# Minibinder mutations against an Aha1-like protein from Phaeocystidibacter marisrubri

Target sequence: MEFTIETKLPASPDDVFDAWLSSEKHSAMTGSPAHVSAEVGGRFHAWNQYISGTNLEIDRKTRILQAWRTTDFKQKTEDSLVEITFQKSGEGCLVTIHHSHLSSDGAKYKKGWEDYYFDPMERYFLSL

Starting binder sequence: MKKEELSREQRKRILANQAYNHYKFVKDLREEGKNLSEEEYEKIYEGFAEAFFAYADEEDREAFERAYEKNGLSEEFFEELLEEL

Modelled complex:
């Protein structure tokens, strides 16, 4: 299954993109440890090991494609795909997440992105 | 275009946001009736503490410790911590 969600954040696309690939800022936004490589082929963990995966493609400041899984994935289940784009929208950033290659129970991640990423990210950038 | 270092007030707002994120997370789990093990709950707490203490000054650490000692791992811990931040 797959879905697309989006939000507007009160920060530049460059800043949001950089924060996504920064271990320190990613951790600060969520309130949970993240360890993120900024390199193609690099690994990441977020939400204290709950989320993990691999950076597959990185288009500077505009787009990231990640192989993505959680500890809820069964051992034999292939990683899902998360495509994140960052577009200027007024004085802020339109962040779009296209999450694909999910099992039929993957609909739960739609609310998870909103509650545990978009909302925290908005609060983080408003706090700066 | 260099970013400024975080001010004390910016840092405290970030700490409050982090505490709120975990307050909401724990509350949502309870409302959904999810059966997490004690070990899973402790991991959530440890992750929060690690991220919090990375930004906390001495006063923030003391507030955290008081809230935890009084309330344990609970919604009341996060509520009290949020009031002190």
């Amino acid at each position: 299954m797959e879905f697309t969600i989006e939000t507007k954040l009160p920060a530049s696309p460059d800043d949001v993109f950089d924060a996504w690939l920064s271990s320190e800022k990613h951790s600060a936004m969520t309130g949970s440890p993240a360890h993120v490589s900024a390199e193609v082929g690099g690994r990441f963990h977020a939400w204290n090991q709950y989320i993990s995966g691999t950076n597959l493609e990185i288009d500077r400041k505009t787009r990231i494609l990640q192989a993505w899984r959680t500890t809820d994935f069964k051992q034999k289940t292939e990683d899902s795909l998360v495509e994140i784009t960052f577009q200027k929208s007024g004085e802020g950033c339109l962040v779009t997440i296209h999450h694909s290659h999910l099992s039929s129970d993957g609909a739960k991640y739609k609310k998870g992105w909103e509650d545990y990423y978009f909302d925290p990210m908005e609060r983080y950038f408003l706090s700066l | 275009m260099k970013k400024e270092e975080l001010s004390r007030e910016q840092r405290k707002r970030i700490l409050a946001n982090q505490a709120y994120n975990h307050y909401k997370f724990v509350k949502d789990l309870r409302e959904e009736g999810k059966n997490l093990s004690e070990e899973e709950y402790e991991k959530i707490y440890e992750g929060f503490a690690e991220a919090f203490f990375a930004y906390a000054d001495e006063e923030d650490r003391e507030a955290f410790e008081r809230a935890y000692e009084k309330n344990g791992l609970s919604e009341e811990f996060f509520e009290e911590l949020l009031e002190e931040l």

The target is the Activator of Hsp90 ATPase homologue 1/2-like C-terminal domain-containing protein of Phaeocystidibacter marisrubri, or possibly one domain of it. The site combines a helix end and loop (Ala28 to Pro33), a loop bearing Trp47 and Asn48, and the C-terminal helix and tail (Asp115 to Leu128). The 85-residue minibinder meets it mainly through helix 1, with support from helix 2.

All structures and binding changes here come from a computational model that evaluates predicted interfaces; none is measured. Each candidate is built from and compared with the reference, meaning the best design so far.

1. Binder Lys24 to His alters a helix 1 residue that rests against target Asp115. Predicted affinity decreases, and the starting design remains the reference. His24 only grazes target Tyr116, so the shorter, mostly neutral ring may fit poorly beside the aspartate.

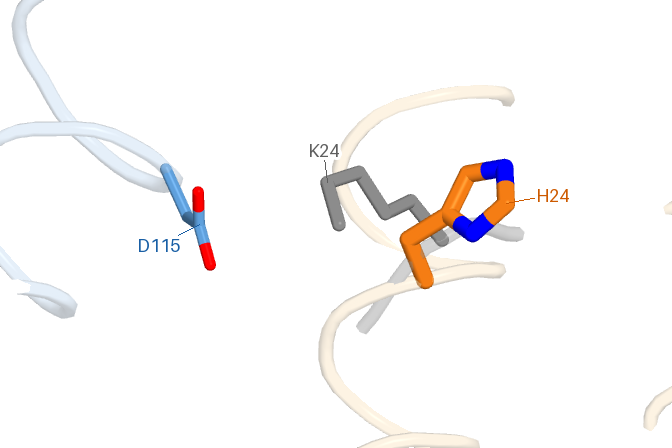
Binder Lys24 to His near target Asp115, with the old side chain gray, the new one orange and the target blue. Here and below, any dashes link polar atoms that lie close in one sampled model; the description keeps to bonds found in a majority of the models.

2. Binder Gln18 to Ala shortens a helix 1 side chain that hydrogen-bonds to the backbone of target Ala28 and lies against Gly31. The candidate underperforms in silico and is dropped. Ala18 scarcely reaches either residue, and although binder Glu50 gains a hydrogen bond to target His35, binder Gln10 and Lys24 lose contacts. A methyl group is probably too small to cover this patch.

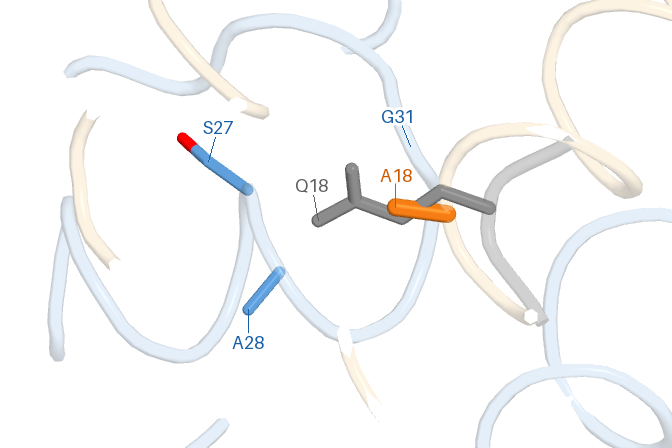
Binder Gln18 to Ala, with target Ser27, Ala28 and Gly31.

3. Binder Asn21 to Arg changes a helix 1 residue that touches target Pro120 and hydrogen-bonds to Arg123 and the backbone of Met29 and Thr30. The predicted effect is strongly negative, so Asn21 stays. The model can no longer place the binder reliably. A long cation plausibly crowds a space suited to a small amide and repels target Arg123.

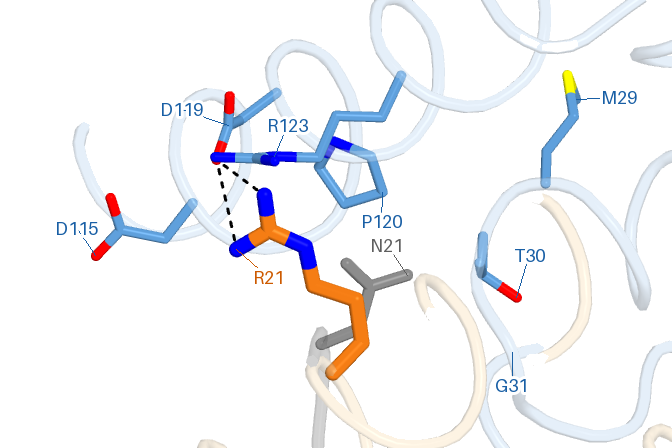
Binder Asn21 to Arg among target residues including Met29, Thr30, Pro120 and Arg123.

4. Binder Phe25 to Met replaces a helix 1 ring that leans on target Tyr116. Predicted affinity increases, and this candidate becomes the reference. Met25 reaches both Trp47 and Tyr116 of the target, while some other contacts lapse, including the hydrogen bond from binder Asp28 to target Tyr116. A flexible chain may settle against these aromatics more easily than a rigid ring.

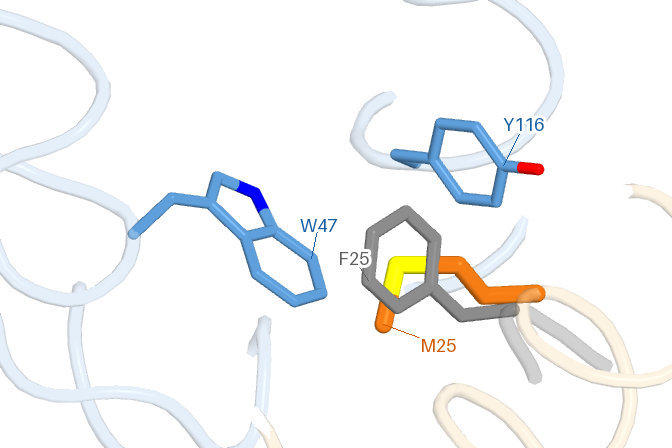
Binder Phe25 to Met beside target Trp47 and Tyr116.

5. Binder Asn17 to Leu affects a helix 1 amide that, in the current reference, lies against target Arg123 and hydrogen-bonds to its backbone and to Ser127. The candidate underperforms badly in silico and is discarded. No trustworthy binding arrangement emerges. Leucine is similar in size but its side chain cannot hydrogen-bond, which suggests that the polar contacts matter.

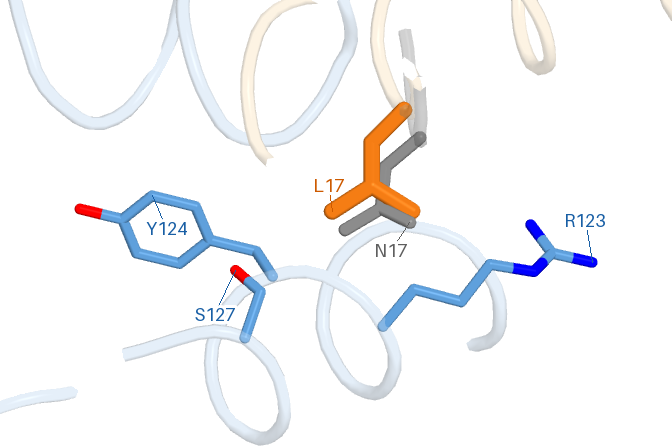
Binder Asn17 to Leu, with target Arg123, Tyr124 and Ser127.

6. Binder Lys3 to His falls in a loop, where the lysine just brushes target Glu24. Predicted affinity is essentially unchanged, and the reference stands. His3 has no persistent target contact, consistent with a peripheral position that contributes little.

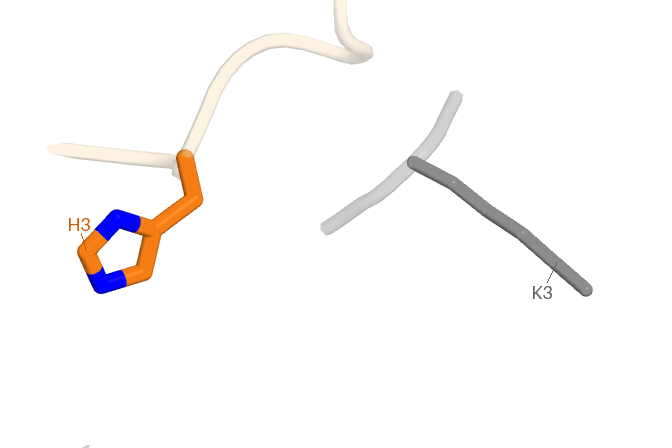
Binder Lys3 to His, with the old binder overlaid on the new pose and no target residue near enough to draw.

7. Binder Phe48 to Arg replaces a helix 2 aromatic in faint contact with target Gly31. Predicted affinity decreases sharply, and Phe48 is retained. The modelled complex becomes uncertain, which the loss of so slight a contact does not explain. The ring may support the binder's own core, where a charge would be costly.

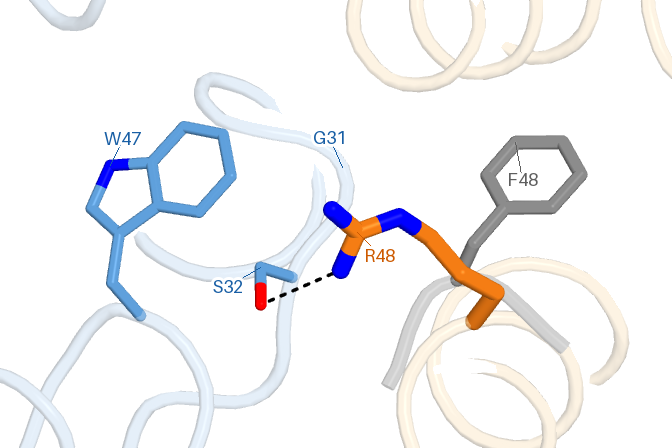
Binder Phe48 to Arg near target Gly31, Ser32 and Trp47.

8. Binder Gln10 to Trp sits early in helix 1, where the glutamine skims target Ser127 and Leu128. The predicted effect is large and negative, leaving the reference in place. The binder's placement is now unreliable, so the cause is unclear, but the bulky indole may crowd the target's C-terminus.

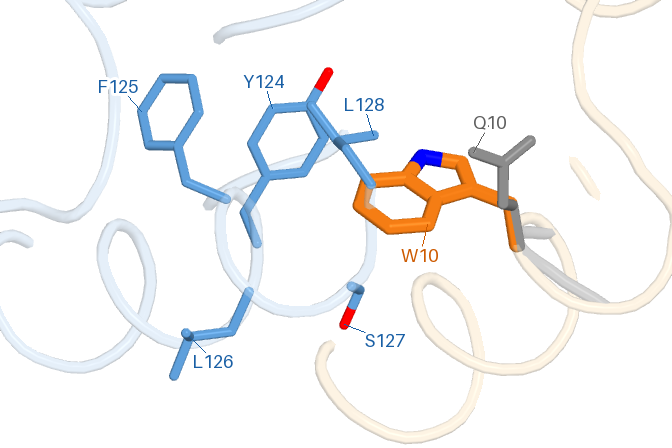
Binder Gln10 to Trp, overlaid on the earlier design's pose, with target Tyr124 through Leu128.

9. Binder Met25 to Gln puts an amide where methionine contacts target Trp47 and Tyr116. The candidate performs about as well as the reference in silico, and Met25 stays. Gln25 keeps only the Tyr116 contact, while binder His22 gains a hydrogen bond to the backbone of target Gly31. Reaching Trp47 may therefore not be what sets methionine above phenylalanine.

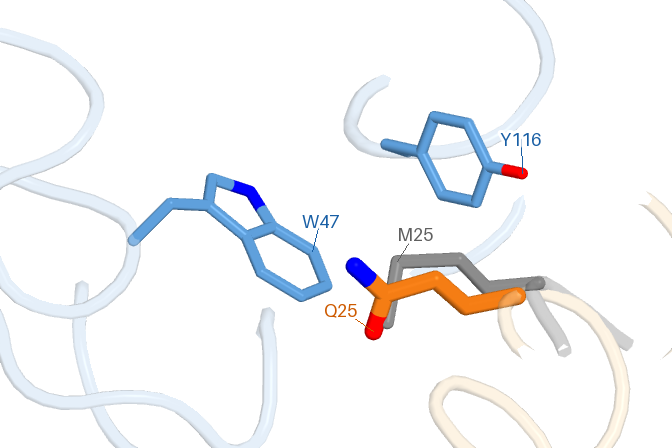
Binder Met25 to Gln, with target Trp47 and Tyr116.

10. Binder His22 to Gln exchanges a helix 1 ring that sits against target Gly31 and Trp47. The candidate outperforms the reference in silico and replaces it. Gln22 keeps those contacts and adds a hydrogen bond to the backbone of target Thr30, and binder Asp28 regains its bond to target Tyr116. The flexible amide probably reaches a backbone group that the ring could not.

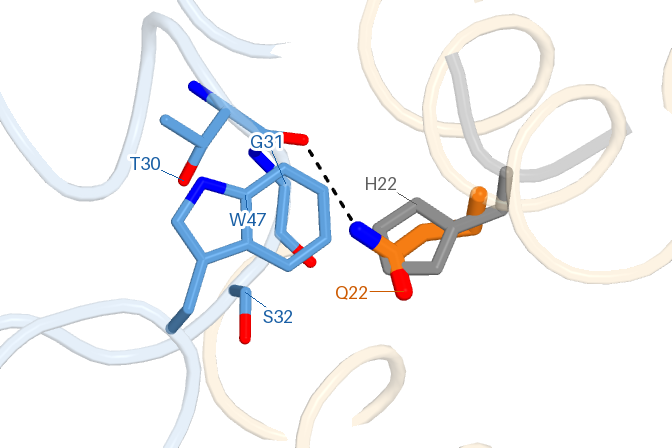
Binder His22 to Gln beside target Thr30, Gly31, Ser32 and Trp47.

11. Binder Gln18 to Met changes a residue that now lies over target Ala28 and Gly31 and hydrogen-bonds to the Ala28 backbone. The predicted effect is positive, and Met18 is carried forward. It covers the same residues without the hydrogen bond. Taken with the alanine result, this suggests that the patch rewards a long, nonpolar cover more than a polar partner.

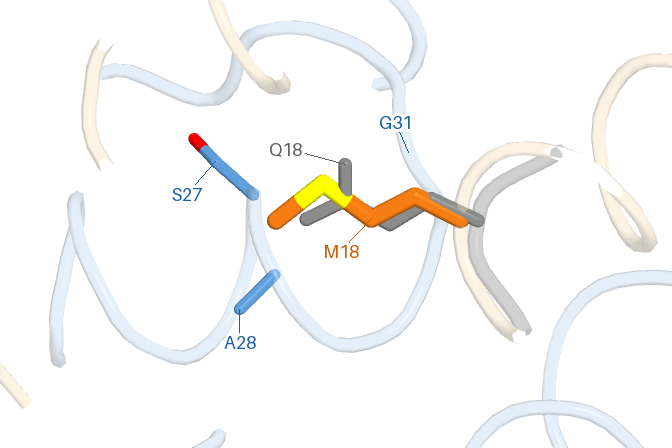
Binder Gln18 to Met, with target Ser27, Ala28 and Gly31.

12. Binder Lys24 to Asn removes a charge that currently forms a salt bridge with target Asp115. Predicted affinity holds roughly level, so the reference keeps lysine. Asn24 makes only glancing contact with target Arg123. The salt bridge seems dispensable, and histidine's earlier penalty may reflect its shape or the different reference more than lost charge.

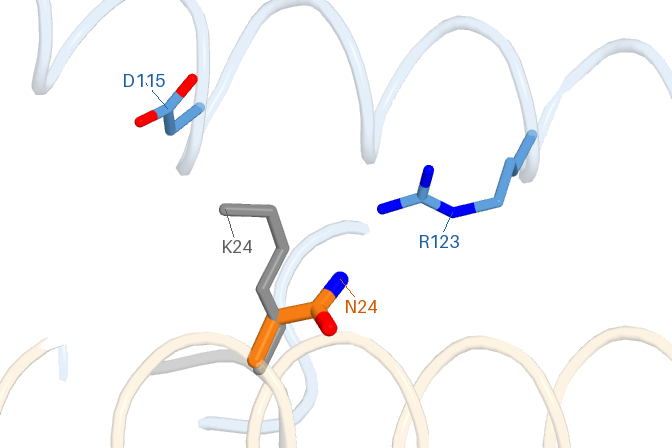
Binder Lys24 to Asn near target Asp115 and Arg123.

13. Binder Tyr20 to Arg replaces a helix 1 ring lying along target Arg123. The predicted effect is neutral, and the mutation is not kept. Arg20 finds no lasting partner on the target, so the tyrosine contact probably adds little. The new side chain may have room to avoid the nearby like charge.

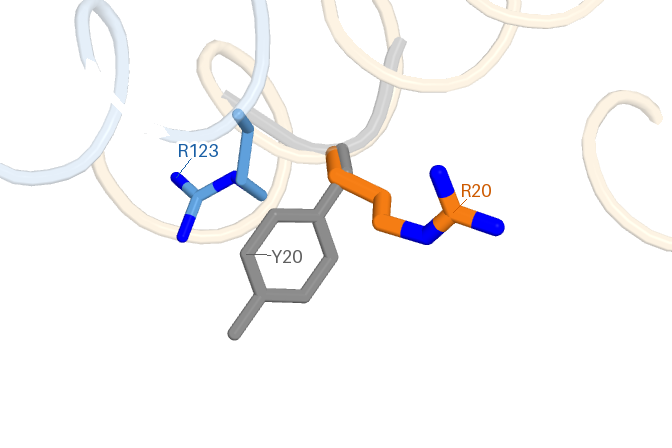
Binder Tyr20 to Arg beside target Arg123.

14. Binder Met25 to Leu introduces a branched chain where methionine meets target Trp47 and Tyr116. In silico the two designs are about even, and Met25 remains. Leu25 contacts both aromatics as well. With methionine, glutamine and leucine comparable, their shared advantage may be less bulk and rigidity than phenylalanine.

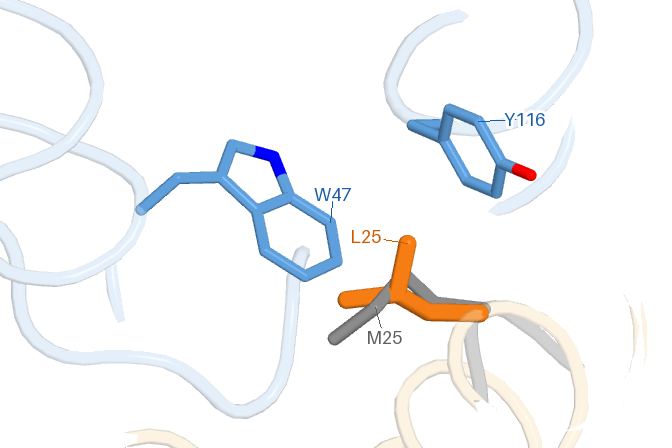
Binder Met25 to Leu, with target Trp47 and Tyr116.

15. Binder Asn17 to Thr shortens the residue that rests on target Arg123 and hydrogen-bonds to its backbone and to Ser127. Predicted affinity decreases steeply, and the reference is unchanged. Thr17 still touches Arg123 and bonds to Ser127, but the backbone bond disappears, as does the contact of binder Gln22 with target Trp47. Leucine cannot make that backbone bond either, so its loss is a plausible common cause.

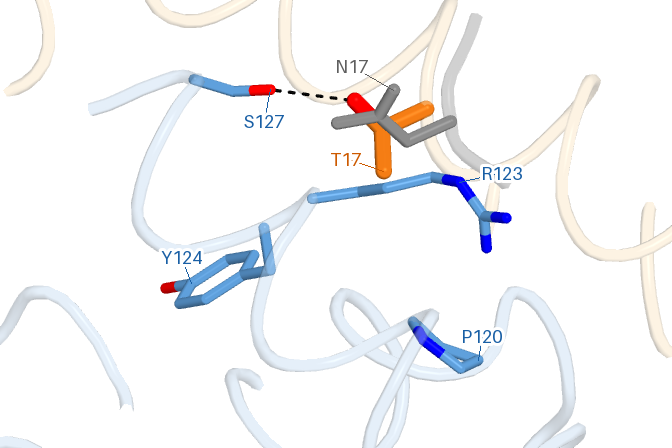
Binder Asn17 to Thr near target Pro120, Arg123, Tyr124 and Ser127.

16. Binder Ala51 to Val enlarges a helix 2 residue that sits against target Gly31 and Ser32. Predicted affinity increases, making this candidate the reference. Val51 extends the contact to target Ser27 and Pro33, while binder Glu50 loses touch with Pro33. The added methyl groups likely fill space along the loop.

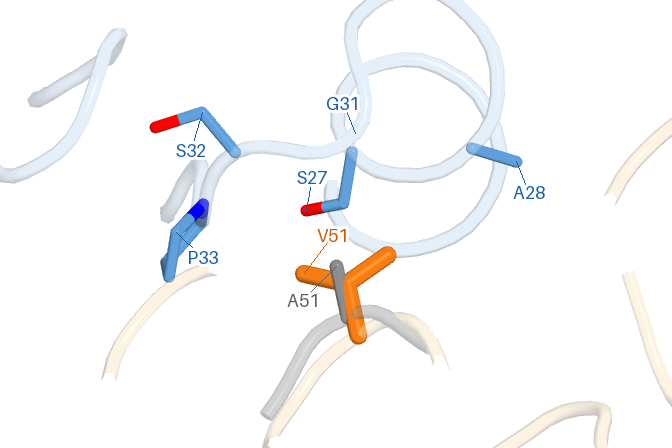
Binder Ala51 to Val, with target Ser27, Ala28, Gly31, Ser32 and Pro33.

The best design overall is candidate 16, which combines Gln18 to Met, His22 to Gln, Phe25 to Met and Ala51 to Val. It far outperforms the starting design in silico, and its interface is predicted with confidence.

Final binder sequence: MKKEELSREQRKRILANMAYNQYKMVKDLREEGKNLSEEEYEKIYEGFAEVFFAYADEEDREAFERAYEKNGLSEEFFEELLEEL

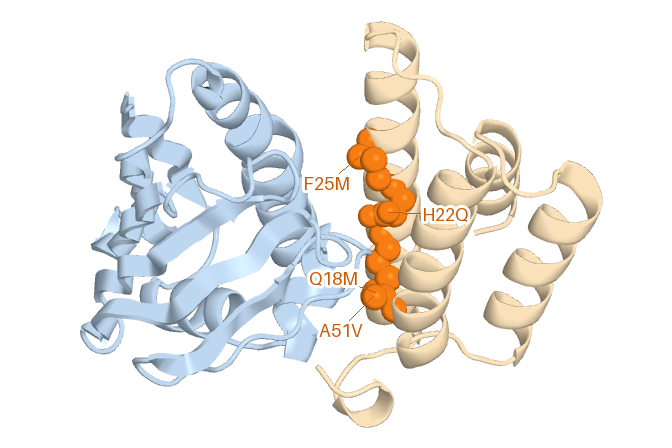
The final complex, with the target pale blue, the binder pale orange and side chains that differ from the start as orange spheres.

The predictions favor a binder that presents amides to the target's exposed backbone. Binder Asn17 bonds to the backbone of target Arg123, Asn21 to that of Met29, and Gln22 to that of Thr30. Around these, nonpolar cover is preferred: a long methionine at binder position 18 over target Ala28 and Gly31, and valine at position 51 against Ser27 and the loop from Gly31 to Pro33. Binder position 25, facing target Trp47 and Tyr116, suits a medium, nonaromatic side chain such as methionine, leucine or glutamine.

Binder positions 3, 20 and 24 each tolerate a substitution that gives up their original contact, although histidine at 24 is disfavored, as is alanine at 18. The changes most worth avoiding, judged by predicted affinity, are replacing binder Asn17 or Asn21, putting arginine in place of Phe48, and adding tryptophan's bulk at position 10.